A minibinder for the nucleoid-associated protein DESAMIL20_827

The binder covers a methionine-rich helical surface on DESAMIL20_827, a nucleoid-associated protein from Desulfurella. Charged side chains border this largely hydrophobic strip, and the site extends toward a helix and loop near the target's C terminus. Every structure here is computed, and every binding outcome is inferred from those models rather than measured.

The target sequence, which may be one domain of the protein, is: MTKGFGGFDMNSLMSQAKKMQKEIERIQQEAAKEITQVSVGGGMITVSANGDGEVVEIKISKELLSDDVEMLEDLLLSGVNEAIRKAKEKVKEKMSALTGGISIPGL

The starting design, an 88-residue minibinder, is: SPELEAKAKELKEILKRFTKQLMKHDAKYAKELREVLKKIEEAKNLKELLGATEELIEIVKKYKLPKYAEALLKIVVAILKGGIAMMQ

The binder meets the target with helices 1 and 4. Each trial edits the current lead, the best binder so far, and is compared with it.

Trial 1 combines p.Leu11Phe and p.Ile14Val, and predicted binding is reduced. In the lead, these helix 1 residues rest on the target's Met14 and Gln21, respectively. The variant cannot be placed reliably on the target, so its contacts are unknown. A rigid ring at 11 may crowd the methionine, or the shorter valine may leave a gap.

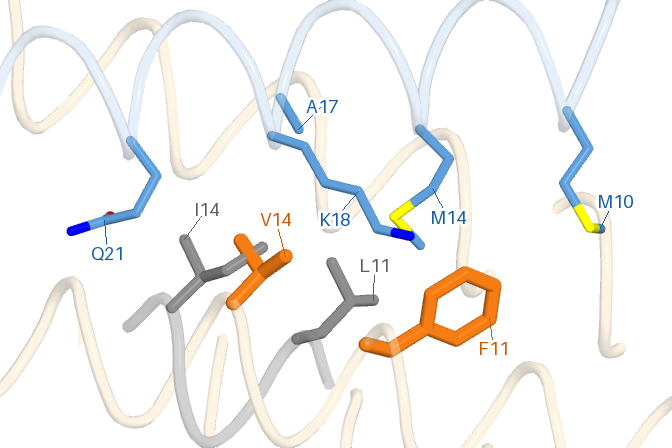
Edits p.Ile14Val and p.Leu11Phe near target Met14, Ala17 and Gln21, with old side chains in gray, new ones in orange and target residues in blue. Dashes in these pictures mark polar contacts in a single prediction; a bond that most other predictions lack is treated as absent in the text.

In trial 2, p.Lys7Leu and p.Tyr68Leu have a negative predicted effect. Lys7 in helix 1 lays its carbon chain against the target's Met10 and Met14 and hydrogen-bonds to Asn11. Tyr68 in helix 4 covers the target's Ile24, Met95 and Leu98. No dependable model of the complex emerges, but leucine can supply neither the lysine's hydrogen bond nor the ring's broad face.

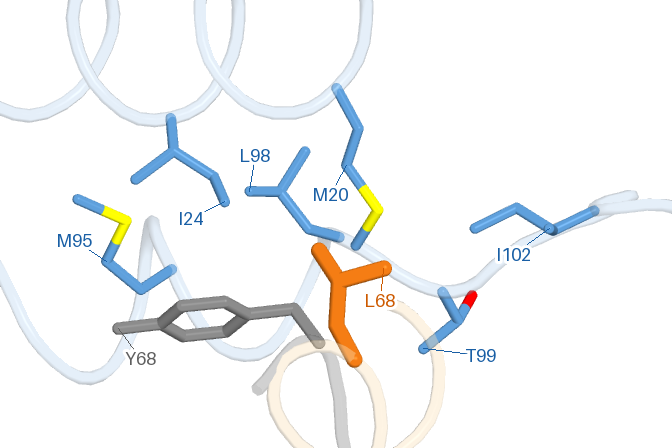
Edit p.Tyr68Leu, overlaid on the earlier pose, near target Ile24, Met95 and Leu98.

Trial 3 brings p.Lys24Glu and p.Ile79Asn, which reduce predicted binding. Lys24 in helix 1 forms a salt bridge with the target's Asp52, while Ile79 in helix 4 sits among its Met10, Leu13 and Met14. The variant's position is uncertain. Either edit could be responsible, since glutamate would face a like charge and asparagine would put a polar amide in a hydrophobic patch.

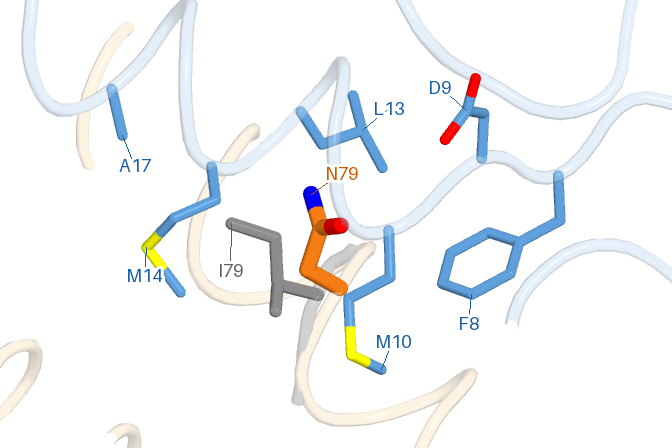
Edit p.Ile79Asn, overlaid on the earlier pose, near target Met10, Leu13 and Met14.

With p.Phe18Asn and p.Ile75Met in trial 4, predicted binding is essentially unchanged. Phe18 in helix 1 only grazes the target's Gln21 and Ile24, and asparagine still brushes Gln21. In helix 4, the flexible Met75 keeps isoleucine's contacts with the target's Leu13, Ala17 and Ile102 and adds Gln16, Met20 and Ile104. Binder Lys74 also reaches target Leu107. The wider contact brings no net benefit in this pairing, and the current lead stays.

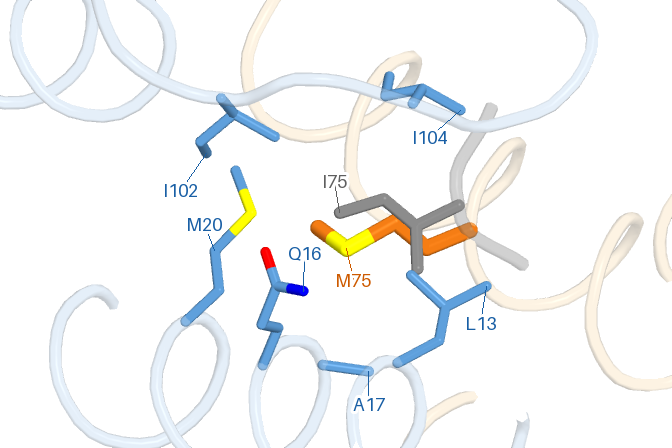
Edit p.Ile75Met among target Leu13, Gln16, Ala17, Met20, Ile102 and Ile104.

Trial 5 pairs p.Tyr68Phe with p.Leu72Ile, both in helix 4, and the predicted effect is negative. The first removes the hydroxyl from the ring lying on the target's Ile24, Met95 and Leu98. The second moves a branch closer to the backbone where leucine fits against the target's Ala17 and Met20. With no trustworthy arrangement to inspect, a change in packing shape is only a possible cause.

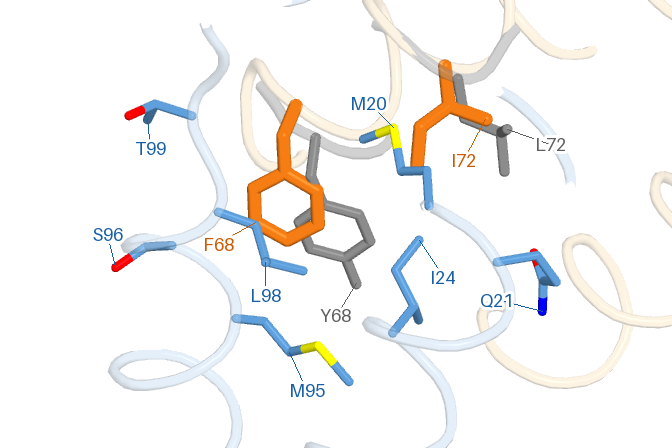
Edits p.Tyr68Phe and p.Leu72Ile, overlaid on the earlier pose, near target Met20, Ile24, Met95 and Leu98.

Trial 6 applies p.Arg17Val, p.Leu72Ile and p.Ile75Leu, and predicted binding falls. Valine cannot make the salt bridge from Arg17 in helix 1 to the target's Glu25. The other edits reshape neighboring side chains that meet at the target's Ala17. The binding mode is unresolved, as it is in trial 5, which casts suspicion on the shared p.Leu72Ile without isolating it.

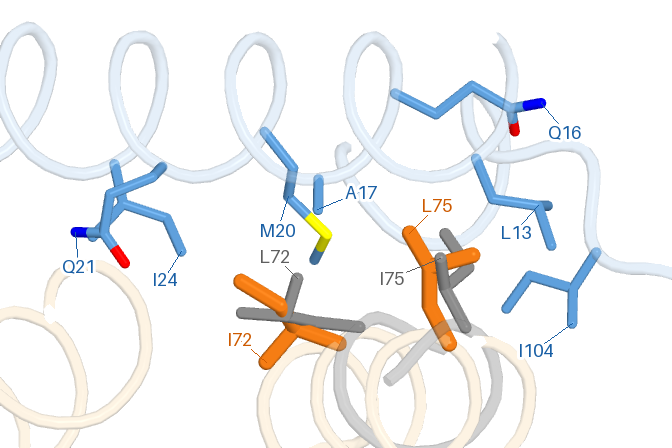
Edits p.Ile75Leu and p.Leu72Ile near target Leu13, Ala17 and Met20.

In trial 7, p.Lys7Leu and p.Leu72Tyr reduce predicted binding, and the variant finds no convincing placement. Leucine at 7 again cannot hydrogen-bond to the target's Asn11. Position 72 faces the target's Ala17 and Met20, and a side chain opposite alanine lies close to the helix backbone, where a tyrosine ring may have too little room.

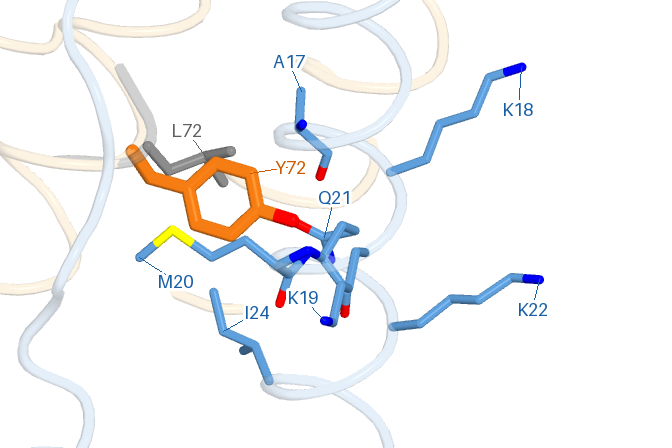
Edit p.Leu72Tyr, overlaid on the earlier pose, near target Ala17, Met20 and Gln21.

Trial 8 introduces p.Tyr29Pro and p.Gly82Ile, and predicted binding is improved. Gly82 in helix 4 only skims the target's Phe8 and Met10, whereas isoleucine packs against Phe5 and Met10. It plausibly fills an empty hydrophobic space, and it also suits a helix better than glycine. Loop position 29 has no lasting target contact before or after, though proline could stiffen the loop. Both edits enter the current lead.

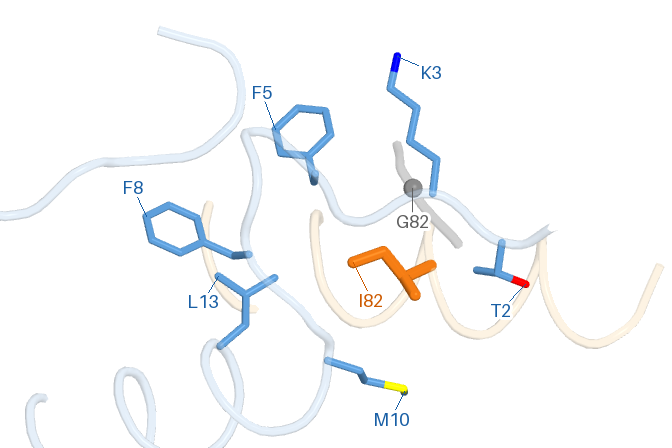
Edit p.Gly82Ile beside target Phe5, Phe8 and Met10.

For p.Leu11Phe, p.Arg17Lys and p.Ile82Leu in trial 9, the predicted effect is strongly negative. Leu11 lies on the target's Met14, and Ile82 on its Phe5 and Met10. Both replacements stay hydrophobic but differ in shape, while lysine keeps arginine's charge with less reach. The complex is too uncertain to show which matters, although p.Leu11Phe also accompanies the loss in trial 1.

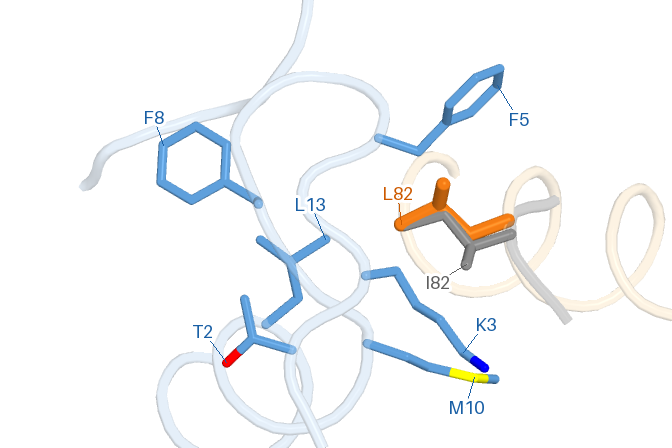
Edit p.Ile82Leu beside target Phe5, Phe8 and Met10.

Trial 10 makes p.Ile14Gln and p.Ile75Val, and predicted binding drops sharply. In the current lead, Ile14 lightly touches the target's Met14, Ala17, Lys18 and Gln21, and Ile75 presses on its Leu13, Gln16 and Ala17. No reliable fit is found for the variant. Making one side chain polar and shortening the other may thin the hydrophobic cover on both sides of the target's Ala17.

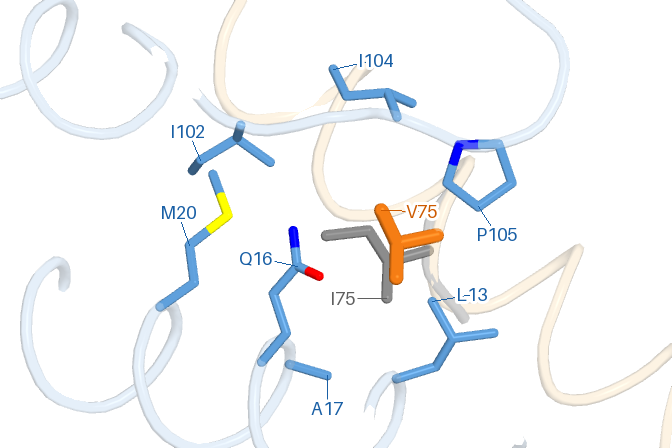
Edit p.Ile75Val, overlaid on the earlier pose, near target Leu13, Gln16 and Ala17.

In trial 11, p.Tyr68Phe and p.Ala71Met reduce predicted binding. Phe68 keeps tyrosine's contacts with the target's Ile24 and Met95 and adds Leu98. Met71, a turn further along helix 4, retains alanine's contact with target Ile104 and extends to Thr99, while binder His25 gains target Lys92. These added contacts do not explain the decline. The missing hydroxyl, shared with trial 5, is one candidate.

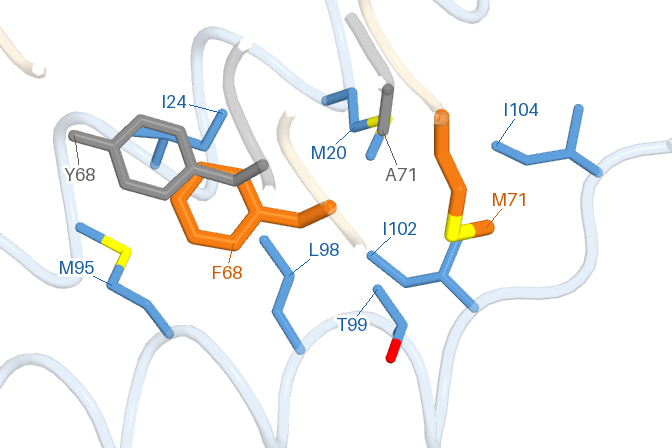
Edits p.Tyr68Phe and p.Ala71Met among target Ile24, Met95, Leu98, Thr99 and Ile104.

Trial 12 combines p.Glu10Asp and p.Tyr68Glu, with a large reduction in predicted binding and no credible model of the complex. Glu10 in helix 1 pairs with the target's Lys18, and the shorter aspartate may struggle to span that distance. Glutamate at 68 would replace an aromatic ring with a charge against the target's Ile24 and Met95, where shedding water is likely to be costly.

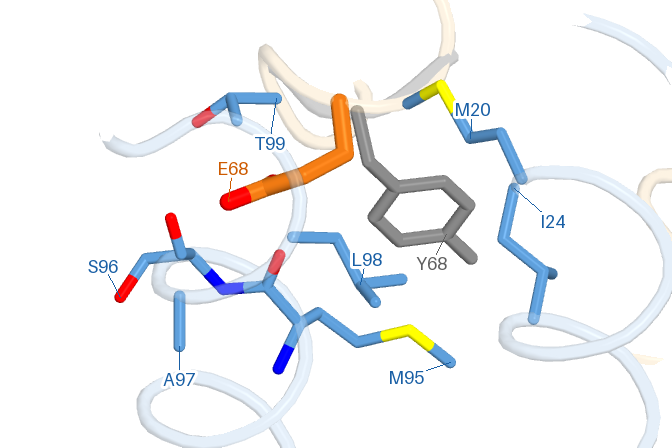
Edit p.Tyr68Glu, overlaid on the earlier pose, near target Met20, Ile24 and Met95.

Trial 13 tests p.Phe18Val and p.Ala78Phe, and predicted binding is greatly reduced. In the current lead, Phe18 rests on the target's Gln21 and Ile24, and Ala78 in helix 4 meets its Pro105. The variant's contacts cannot be established. Since trial 4 tolerates losing the ring at 18, crowding at 78 is a reasonable suspect, though valine's poor fit to helices could contribute.

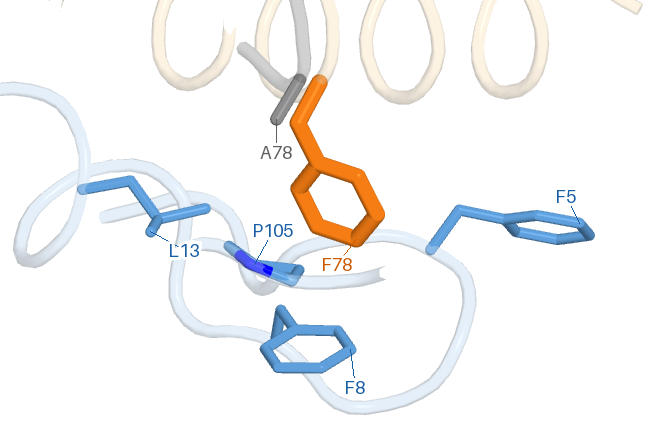
Edit p.Ala78Phe near target Phe5, Phe8, Leu13 and Pro105.

In trial 14, p.Phe18Leu and p.Asp26Tyr have a positive predicted effect. Leu18 gives up the ring's packing on the target's Gln21 and Ile24, keeping just a light touch on Gln21. Loop position 26 makes no consistent target contact in either form. The gains appear nearby: binder Ile14 packs on target Ala17, binder Arg17 on target Gln21, and binder His25 hydrogen-bonds to target Asp52. This suggests that helix 1 settles differently, and both edits are carried forward.

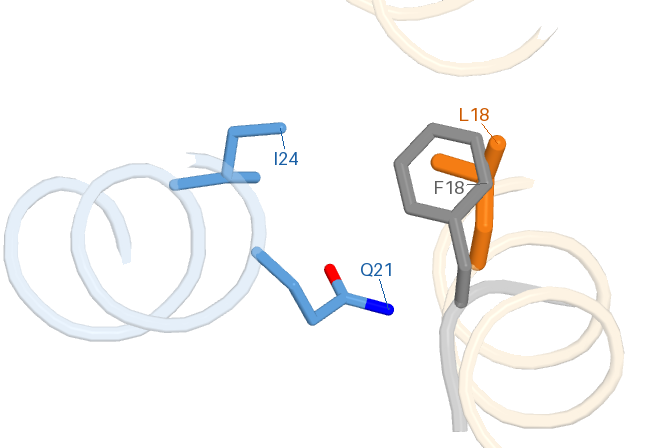
Edit p.Phe18Leu beside target Gln21 and Ile24.

Trial 15 joins p.Lys7Leu with p.Ala78Ile, and predicted binding is reduced. Leu7 still touches the target's Met10 but loses Met14 and the hydrogen bond to Asn11. Ile78 meets only the target's Pro105, as alanine does. Binder Leu4, Ile14 and His25 also lose their respective contacts with target Met10, Ala17 and Asp52. The loosening along helix 1 fits an anchoring role for Lys7, although bulk at 78 might also shift the binder.

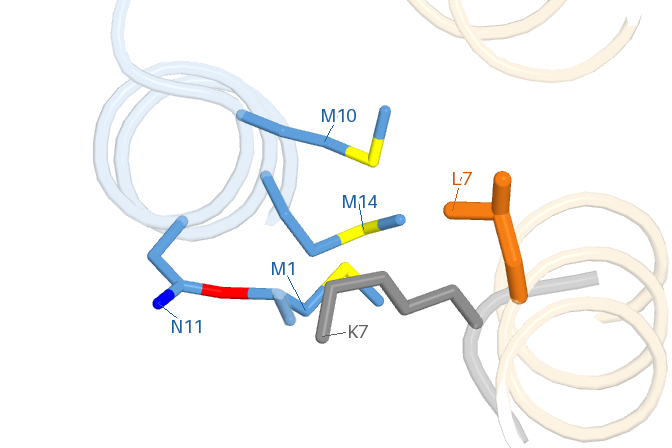
Edit p.Lys7Leu beside target Met10, Asn11 and Met14.

With p.Lys7Arg and p.Glu10Leu in trial 16, the predicted effect is strongly negative, and the binder's placement becomes unreliable. Glu10 both packs on the target's Met14 and forms a salt bridge with Lys18, and leucine could preserve only the packing. Arginine keeps the charge at 7, but its broad, flat tip may fit poorly beside the target's Asn11.

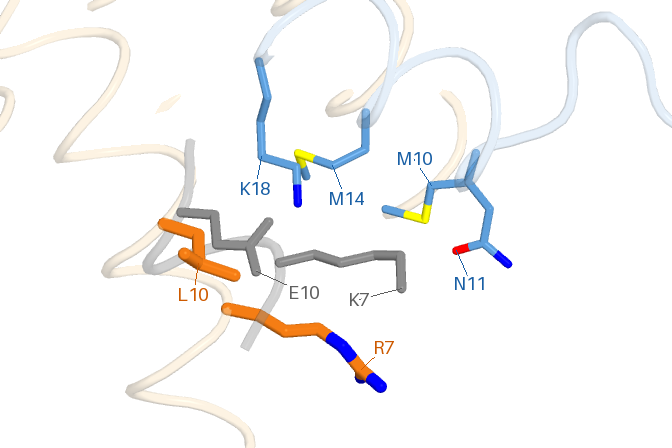
Edits p.Lys7Arg and p.Glu10Leu, overlaid on the earlier pose, near target Met10, Asn11, Met14 and Lys18.

Trial 17 makes p.Gln21Ile, p.His25Leu and p.Met86Ala, and predicted binding improves. In helix 1, Ile21 packs against the target's Ile24 and Gln28, which glutamine only brushes. Leu25 trades histidine's hydrogen bond to target Asp52 for packing on Val91 and Met95, plus a backbone hydrogen bond with Lys92. Ala86 in helix 4 gives up a faint contact with target Met10.

Elsewhere, binder Lys24 regains its salt bridge to target Asp52 and makes a backbone hydrogen bond with Lys88, and binder Tyr26 settles on target Lys92. Contacts from binder Ile14 and Arg17 to target Gln21, a backbone hydrogen bond and packing respectively, are lost, as is that from binder Tyr68 to target Met95. The new hydrophobic packing plausibly outweighs these losses, and all three edits are kept.

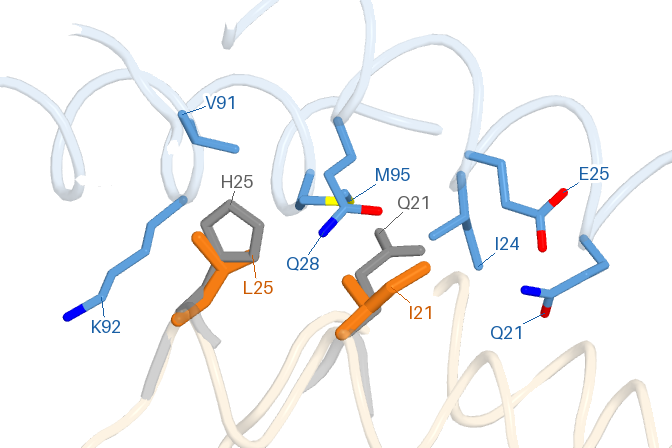
Edits p.Gln21Ile and p.His25Leu, with the old binder overlaid on the new pose, near target Ile24, Gln28, Val91, Lys92 and Met95.

This variant is the best overall, with a confidently modelled interface and predicted binding far better than at the start. It carries p.Phe18Leu, p.Gln21Ile, p.His25Leu, p.Asp26Tyr, p.Tyr29Pro, p.Gly82Ile and p.Met86Ala.

Its sequence is: SPELEAKAKELKEILKRLTKILMKLYAKPAKELREVLKKIEEAKNLKELLGATEELIEIVKKYKLPKYAEALLKIVVAILKIGIAAMQ

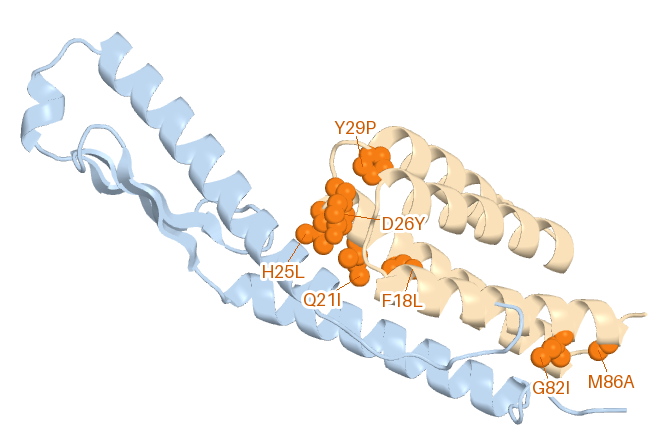
The whole final complex, with the target pale blue, the binder pale orange and side chains that differ from the start as orange spheres.

Because the edits come in groups, the lessons for single positions are inferences. The predictions favor aliphatic side chains along the target's helix from Met10 to Ile24: binder Leu4, Leu11, Ile79 and Ile82 around target Met10 and Met14, and binder Ile14, Leu72 and Ile75 along the stretch around target Ala17. They favor extending this cover with Ile21 against target Ile24 and Leu25 against target Val91 and Met95, while keeping Tyr68 between target Ile24 and the loop at Leu98. At the margins, they favor long, matched polar partners, with binder Lys7, Glu10 and Lys24 facing target Asn11, Lys18 and Asp52.

The predictions disfavor variants that shorten or remove those polar partners, put polar groups at binder positions 14 or 79 or a charge at 68, add rings at 11 or 72, or enlarge Ala78. In these models, the target rewards hydrophobic side chains of the appropriate shape, and extra contact alone is not enough.